Designing a nanobody against mRNA-decapping enzyme subunit 1

A tryptophan on a β-strand, offering a broad ring for a binder to lean on, was the most distinctive residue of this site on mRNA-decapping enzyme subunit 1 from Schizosaccharomyces pombe.

The target sequence: MEDENILRNAVNLQVLKFHYPEIESIIDIASHVAVYQFDVGSQKWLKTSIEGTFFLVKDQRARVGYVILNRNSPENLYLFINHPSNVHLVDRYLIHRTENQHVVGLWMFDPNDMSRIFNIVKESLLR

The starting nanobody: QVQLQESGGGLVQPGGSLRLSCAASGFTLRDNLMSWVRQAPGEGREWVSSIMPIFDLTYYADSVKGRFTIARDNVKNTLYLLMDSLKSDDTAVYYCARRRFIPDSTYESWGQGTQVTVSS

Here is the predicted structure of the unmutated complex.
Amino acid sequence: MEDENILRNAVNLQVLKFHYPEIESIIDIASHVAVYQFDVGSQKWLKTSIEGTFFLVKDQRARVGYVILNRNSPENLYLFINHPSNVHLVDRYLIHRTENQHVVGLWMFDPNDMSRIFNIVKESLLR
Amino acid sequence: QVQLQESGGGLVQPGGSLRLSCAASGFTLRDNLMSWVRQAPGEGREWVSSIMPIFDLTYYADSVKGRFTIARDNVKNTLYLLMDSLKSDDTAVYYCARRRFIPDSTYESWGQGTQVTVSS
Repeated sequence: MEDENILRNAVNLQVLKFHYPEIESIIDIASHVAVYQFDVGSQKWLKTSIEGTFFLVKDQRARVGYVILNRNSPENLYLFINHPSNVHLVDRYLIHRTENQHVVGLWMFDPNDMSRIFNIVKESLLR
Repeated sequence: QVQLQESGGGLVQPGGSLRLSCAASGFTLRDNLMSWVRQAPGEGREWVSSIMPIFDLTYYADSVKGRFTIARDNVKNTLYLLMDSLKSDDTAVYYCARRRFIPDSTYESWGQGTQVTVSS
């Protein structure tokens, strides 16, 4: 059990570092997340093509962020969370104001992942 | 019984100013995406401005940016649109509208509107 988790974490980290060499560690994982983006022009949420496994990560500069390894195409998502005020829970969504001032909504298919990830993000940014 | 009641419209000369109000009851403004939408005679509805429930973010249509300011008073549960440098093209019925700030939501509530007329 613990050896299996250690191996899985090592493989996951190896895959992440292949795409993003600055990633140092995985803080937590959500098994399935879909991504929405708020479109200012239409005043509507648009579902993006990004959907897959979500990895909360820390890079070599101790920055907190997340990677979604996309199941639909080779295009992954890597975004930073710079301040706890940039994330909120609204209904079933974790909503994130990005560095580029976009607003994304994360639908975590397991609602337990949503609450857990939100809390860990807040804790990770307070240090 | 969600209700939205606009007021503050009227006749004003070009270059003038108005403040529109939208009193809300049956829900908390702060928890919703609130918008002003206008409709000129013979035209469809045009989004004007929105204020988000989070992030202290406000958005404006290009046609009003720099001239209009959206604001929210959480104590009075009232939404405002401060309109400066008014032009004849701003003549319209102005509605406040409410929706949840989540994917797949639509505008759930609308006010009855308040008329703004800009003419010399």

Numbering ran sequentially along each chain, without an antibody scheme. The binder's CDR3 loop initially covered that tryptophan, target Trp45, while CDR2 lay across target His88, Ile95 and Arg97. All structures and effects on binding were computed, so they are plausible estimates rather than measurements.

1. The first design combined D56G in CDR2 with I102P, D104G and E108D in CDR3, and the modelled interface deteriorated severely. Of the replaced residues, only Ile102 had made steady contact, against target Val90, Asp91 and Tyr93, and the variant could not be placed reliably. Proline restricts a backbone and glycine loosens it, so altered loop shapes were a possible cause.

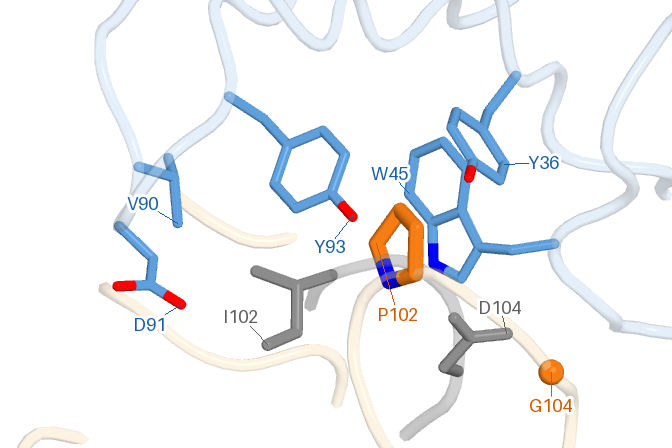
I102P and D104G near target Trp45, Val90, Asp91 and Tyr93, with old side chains gray, new ones orange and target residues blue. The close-ups each come from a single predicted structure, whose polar contacts are dashed; the text goes by what most predictions agree on, which may be fewer bonds.

2. The CDR2 replacement I54Y left predicted binding about the same. Tyrosine kept isoleucine's contact with target His88 and exchanged target Ile95 for Val90. Elsewhere, a backbone hydrogen bond to target Trp45 appeared, while one to target Arg97 and the salt bridge to target Asp91 disappeared. Gains and losses seemed to cancel, and the starting nanobody remained the parent sequence.

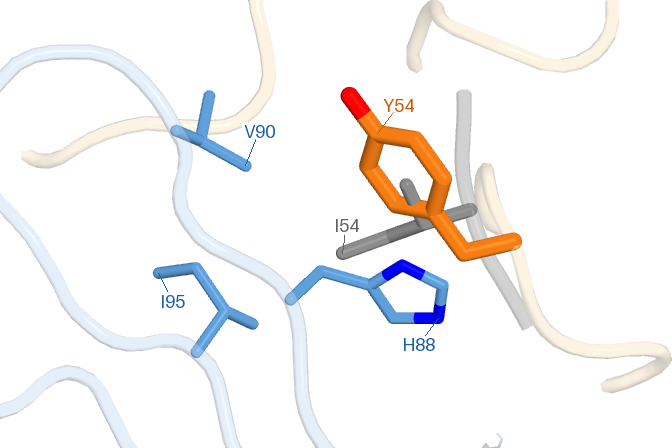
I54Y beside target His88, Val90 and Ile95.

3. Together, F55Q, L57W, I102A and P103M were computed to be very unfavorable. Binder Phe55 had spread over a patch including target Asn86, His88, Ile95 and Arg97, whereas glutamine reached only His88. Binder Trp57 took over that patch, but Ala102 only grazed the target, and Met103 exchanged target Trp45 and Tyr93 for Trp107. Thinner CDR3 packing may have contributed.

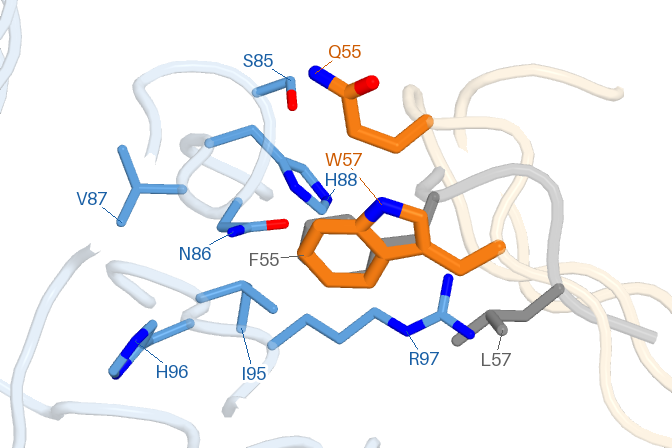
F55Q and L57W among target Asn86, His88, Ile95 and Arg97.

4. R100V, in CDR3, was predicted to diminish binding sharply. The arginine had formed a salt bridge with target Asp91, which valine cannot do, and no dependable binding arrangement emerged. The charge pair may have helped anchor this parent sequence, although design 2 had lost it at no net cost.

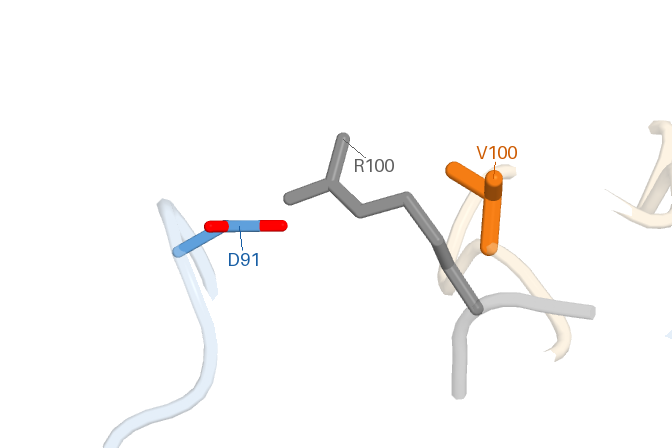
R100V beside target Asp91.

5. With F101Q, the modelled interface deteriorated greatly. The CDR3 phenylalanine had rested against target Phe38, Trp45 and Val103, and with glutamine the binder's position became uncertain. In this parent sequence, a polar amide apparently could not substitute for a ring among hydrophobic neighbors.

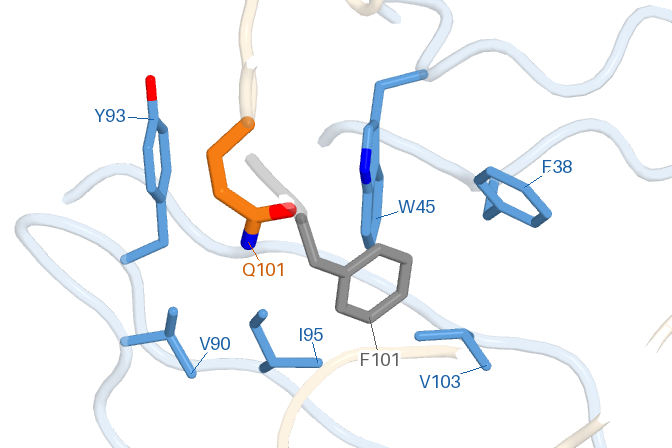
F101Q near target Phe38, Trp45 and Val103.

6. A design carrying S50Q, I54Y, I102M and P103F was computed to be strongly unfavorable. Binder Gln50 preserved the hydrogen bond to target Gln43, and Tyr54 sat as in design 2. Binder Met102 exchanged target Val90 and Asp91 for Trp45 and Ile95, while Phe103 kept target Tyr93 but lost proline's contacts with Tyr36 and Trp45. Since I54Y alone had been neutral, suspicion fell on its companions.

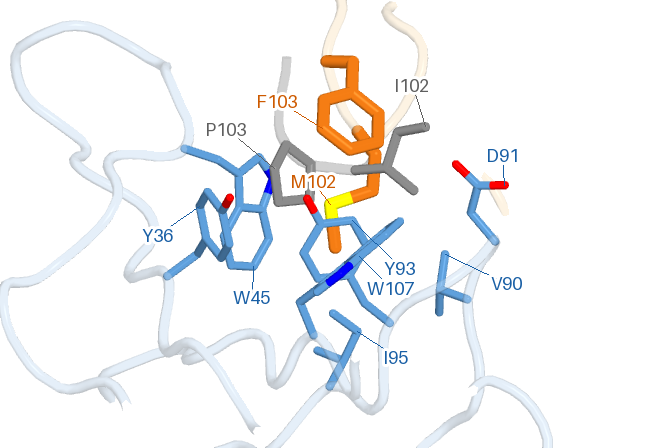
I102M and P103F near target Tyr36, Trp45 and Tyr93.

7. Combining L33F, I54Y and R100V was predicted to boost binding. In CDR1, Phe33 met target Phe38 as leucine had, now pairing aromatic rings. Binder Tyr54 lay against target His88 and Val90, Val100 gave up the salt bridge, and the backbone of binder Phe101 gained a hydrogen bond to target Trp45. The new rings may have made the arginine dispensable, despite design 4. This became the parent sequence.

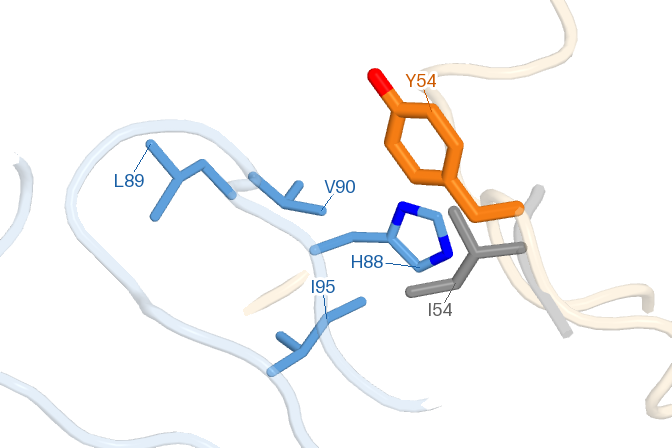
I54Y with target His88, Leu89, Val90 and Ile95.

8. Y54I, D56G, I102P and P103L made the modelled interface deteriorate drastically. Binder Tyr54 had covered target His88 and Val90, and Ile102 and Pro103 had shared target Tyr36, but the variant had no trustworthy placement. D56G and I102P had also appeared in design 1, hinting again at disturbed loops without isolating either.

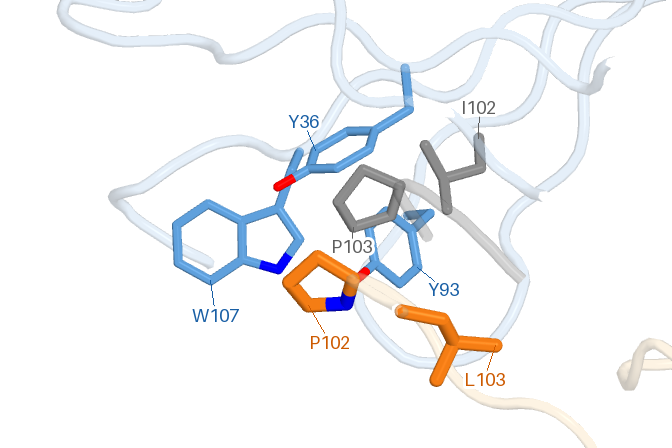
I102P and P103L near target Tyr36, Tyr93 and Trp107, with the old binder overlaid on the new pose.

9. On its own, I102T was computed to be highly unfavorable. Isoleucine had nestled against target Tyr36, Trp45 and Tyr93, whereas the smaller, more polar threonine only brushed Tyr93. Binder Phe101 also lost its backbone hydrogen bond to target Trp45. New polar contacts elsewhere apparently did not compensate in this setting.

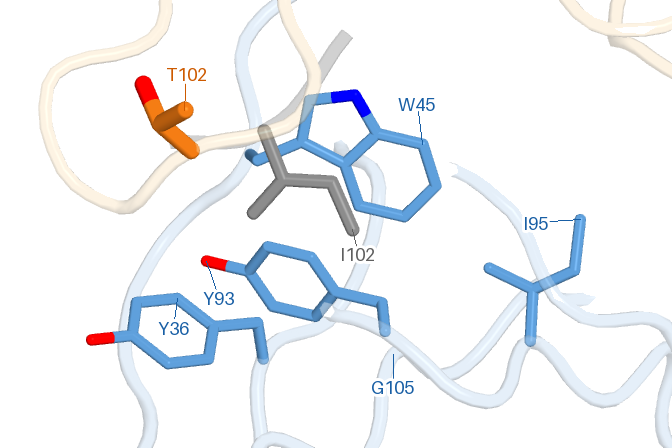
I102T beside target Tyr36, Trp45 and Tyr93.

10. The modelled interface improved slightly with D31E in CDR1. Glutamate kept the negative charge on a longer side chain, but both residues merely skimmed target Val90, so the contacts did not explain the gain. The replacement joined the parent sequence.

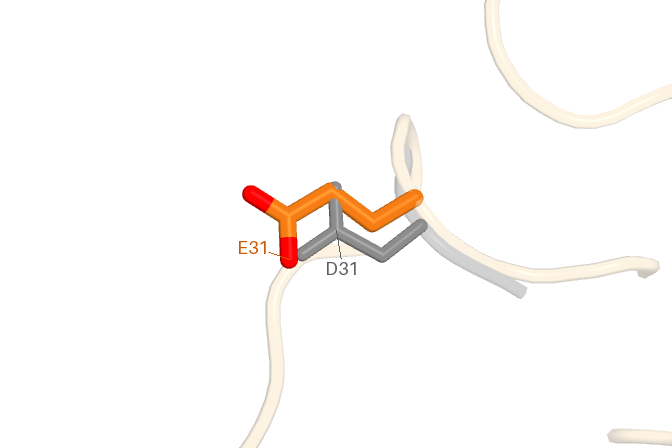
D31E, with no target residue close enough to be drawn.

11. S105H, in CDR3, made no appreciable difference to predicted binding. Serine had lightly touched target Gln43, Lys44 and Trp45, and histidine settled against Lys44. A backbone hydrogen bond to target Tyr93 formed, perhaps offset by hydrogen bonds lost at target Gln43 and Trp45. Serine was retained.

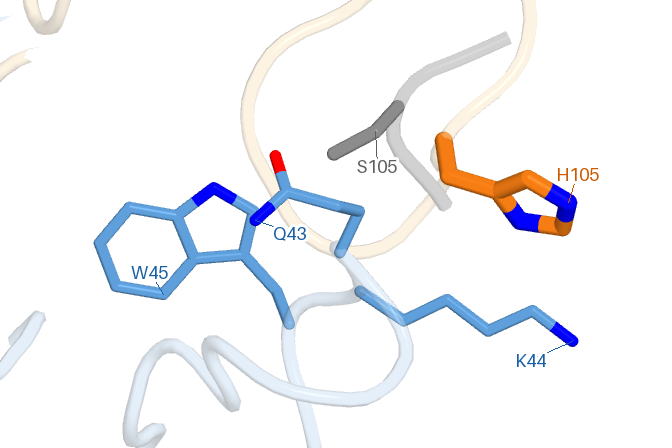
S105H near target Gln43, Lys44 and Trp45.

12. The reversion F33L was predicted to diminish binding. Leucine still reached target Phe38, but binder Phe101 lost its backbone hydrogen bond to target Trp45 and its contact with target Val90. This isolated a contribution from binder Phe33, whose larger ring perhaps helped position CDR3.

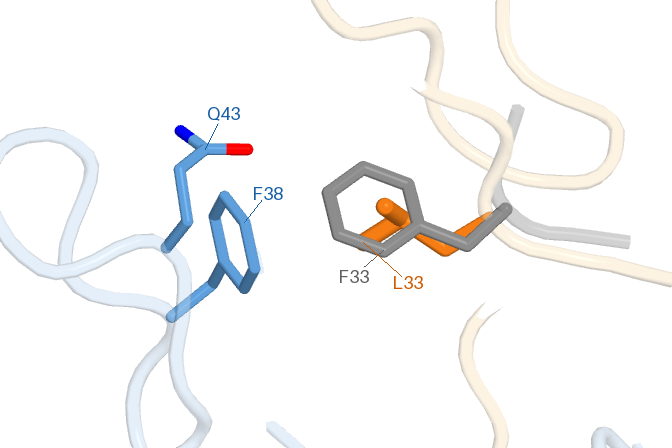
F33L beside target Phe38 and Gln43.

13. Another reversion, Y54I, was computed to be unfavorable. Isoleucine held on to target His88 but not Val90, and the adjacent binder residues Pro53 and Phe55 lost contact with target Val90 and Val103, respectively. Tyrosine's reach seemed to help seat this stretch of CDR2, although it had brought no net benefit in the starting sequence.

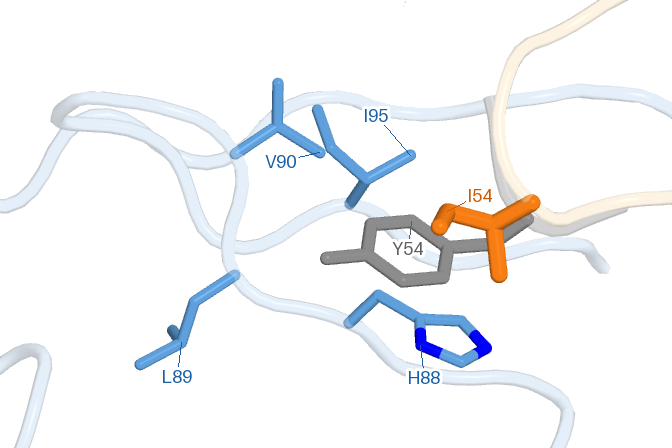
Y54I near target His88, Val90 and Ile95.

14. Under E31V, S50T, Y54H and Y59L, the modelled interface deteriorated severely. Binder Ser50 had hydrogen-bonded to target Gln43, Tyr54 had spanned target His88 and Val90, and Tyr59 had lain along target Phe38, Val40 and Gln43. No reliable complex was obtained, and the effect could not be assigned to any one replacement.

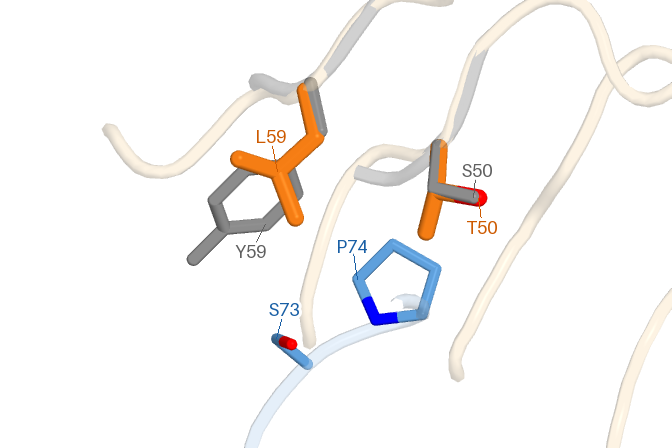
Y59L and S50T with target Ser73 and Pro74, the old binder overlaid on the new pose.

15. F33M, F55D and Y59V were together predicted to diminish binding greatly. They removed the rings facing target Phe38 and the ring covering target Ile95 and Val103, leaving the binder without a convincing position. A carboxylate on that partly hydrophobic patch was plausibly costly, though F55D was not tested alone.

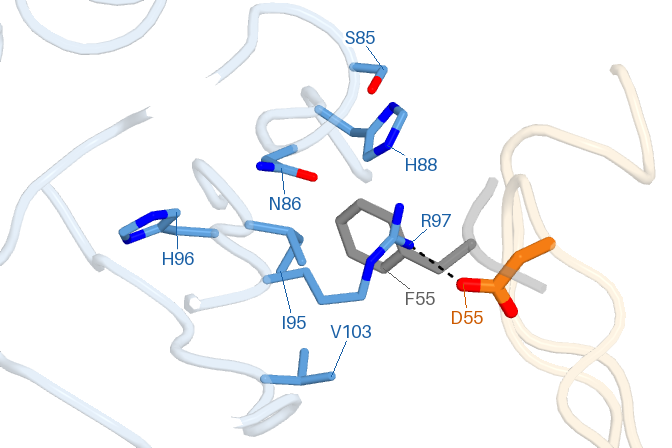
F55D among target Asn86, His88, Ile95, Arg97 and Val103.

16. The combination of L29I, L57I, F101Q and I102T was computed to be slightly favorable. Binder position 29 still made no steady contact, and Ile57 met target Arg97 as leucine had. Binder Gln101 gave up target Val90 and Ile95 but lay against Trp45 and hydrogen-bonded to its backbone. Binder Thr102 left target Tyr36, Trp45 and Tyr93 for Trp107, which binder Pro103 also reached. F101Q and I102T had each been very unfavorable alone in earlier parent sequences, so this CDR3 arrangement probably depended on context. All four replacements were carried forward.

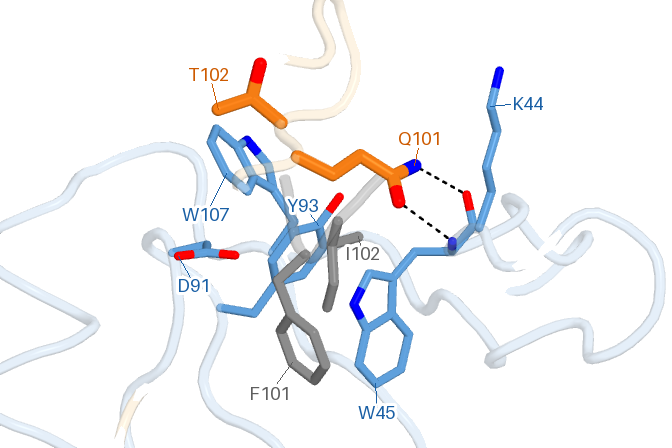
F101Q and I102T near target Trp45, Tyr93 and Trp107, with the old binder overlaid on the new pose.

17. With P53M, Y54S and V100N, the modelled interface deteriorated sharply. Binder Met53 and Ser54 both lost target Val90, although serine stayed against target His88 and added a backbone hydrogen bond. Binder Asn100 barely reached target Asp91, where valine had packed. The binder shifted and its Gln101 left target Trp45, possibly because the packing around Val90 had loosened.

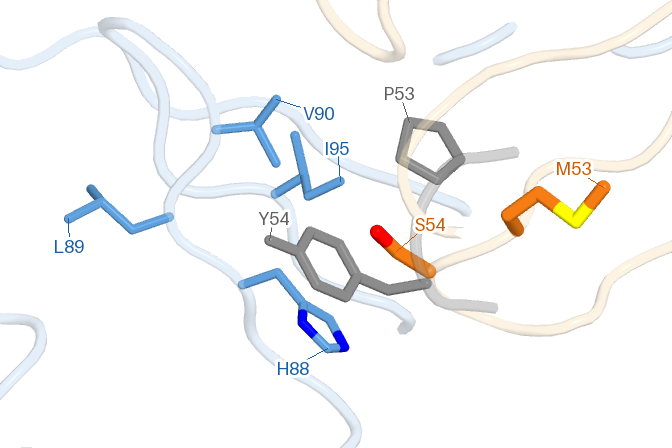
Y54S and P53M beside target His88, Val90 and Ile95.

18. Y54I, repeated in the newer parent sequence, was predicted to diminish binding greatly. Isoleucine again kept target His88 and lost Val90. Binder Ser50 also lost its hydrogen bond to target Gln43, while Phe55 and Ile57 parted from target His88 and Arg97, respectively. The penalty exceeded that in design 13, suggesting greater reliance on the tyrosine.

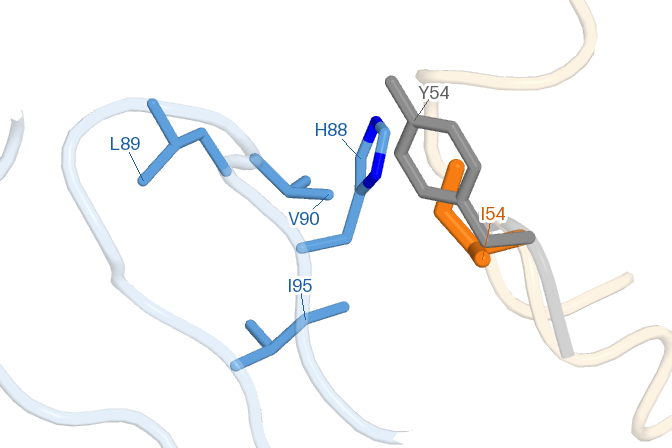
Y54I with target His88, Leu89, Val90 and Ile95.

Design 16 was the best overall, carrying L29I, D31E, L33F, I54Y, L57I, R100V, F101Q and I102T. Its interface was confidently modelled and computed to be far more favorable than the starting one.

The final sequence: QVQLQESGGGLVQPGGSLRLSCAASGFTIRENFMSWVRQAPGEGREWVSSIMPYFDITYYADSVKGRFTIARDNVKNTLYLLMDSLKSDDTAVYYCARRVQTPDSTYESWGQGTQVTVSS

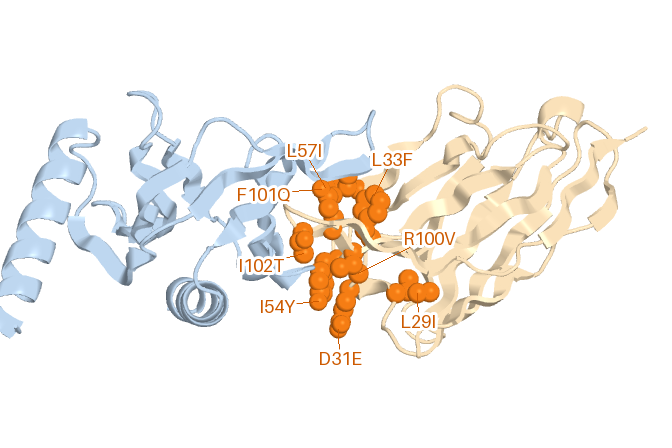
The whole final complex, with the target pale blue, the binder pale orange and side chains that differ from the start as orange spheres.

For this target, the predictions favored aromatic side chains in CDR1 and CDR2. Single reversions supported binder Phe33 against target Phe38 and binder Tyr54 across target His88 and Val90. Binder Phe55 over target Ile95 and Arg97, Tyr59 beside target Phe38 and Val40, and Pro53 on target Val90 also carried the interface, though they were changed only in combinations. Binder Ser50 and Arg99 supplied hydrogen bonds to target Gln43.

In CDR3, the predictions favored contact with target Trp45 and its aromatic neighbors, with binder Pro103 on target Tyr36. Hydrophobic Phe101 and Ile102 served in the binder, as did polar Gln101 and Thr102 when introduced together with L29I and L57I. The predictions argued against making either position polar alone, removing binder Arg100 without accompanying changes, stripping out the CDR1 and CDR2 rings, and combinations that put new glycine and proline into the loops.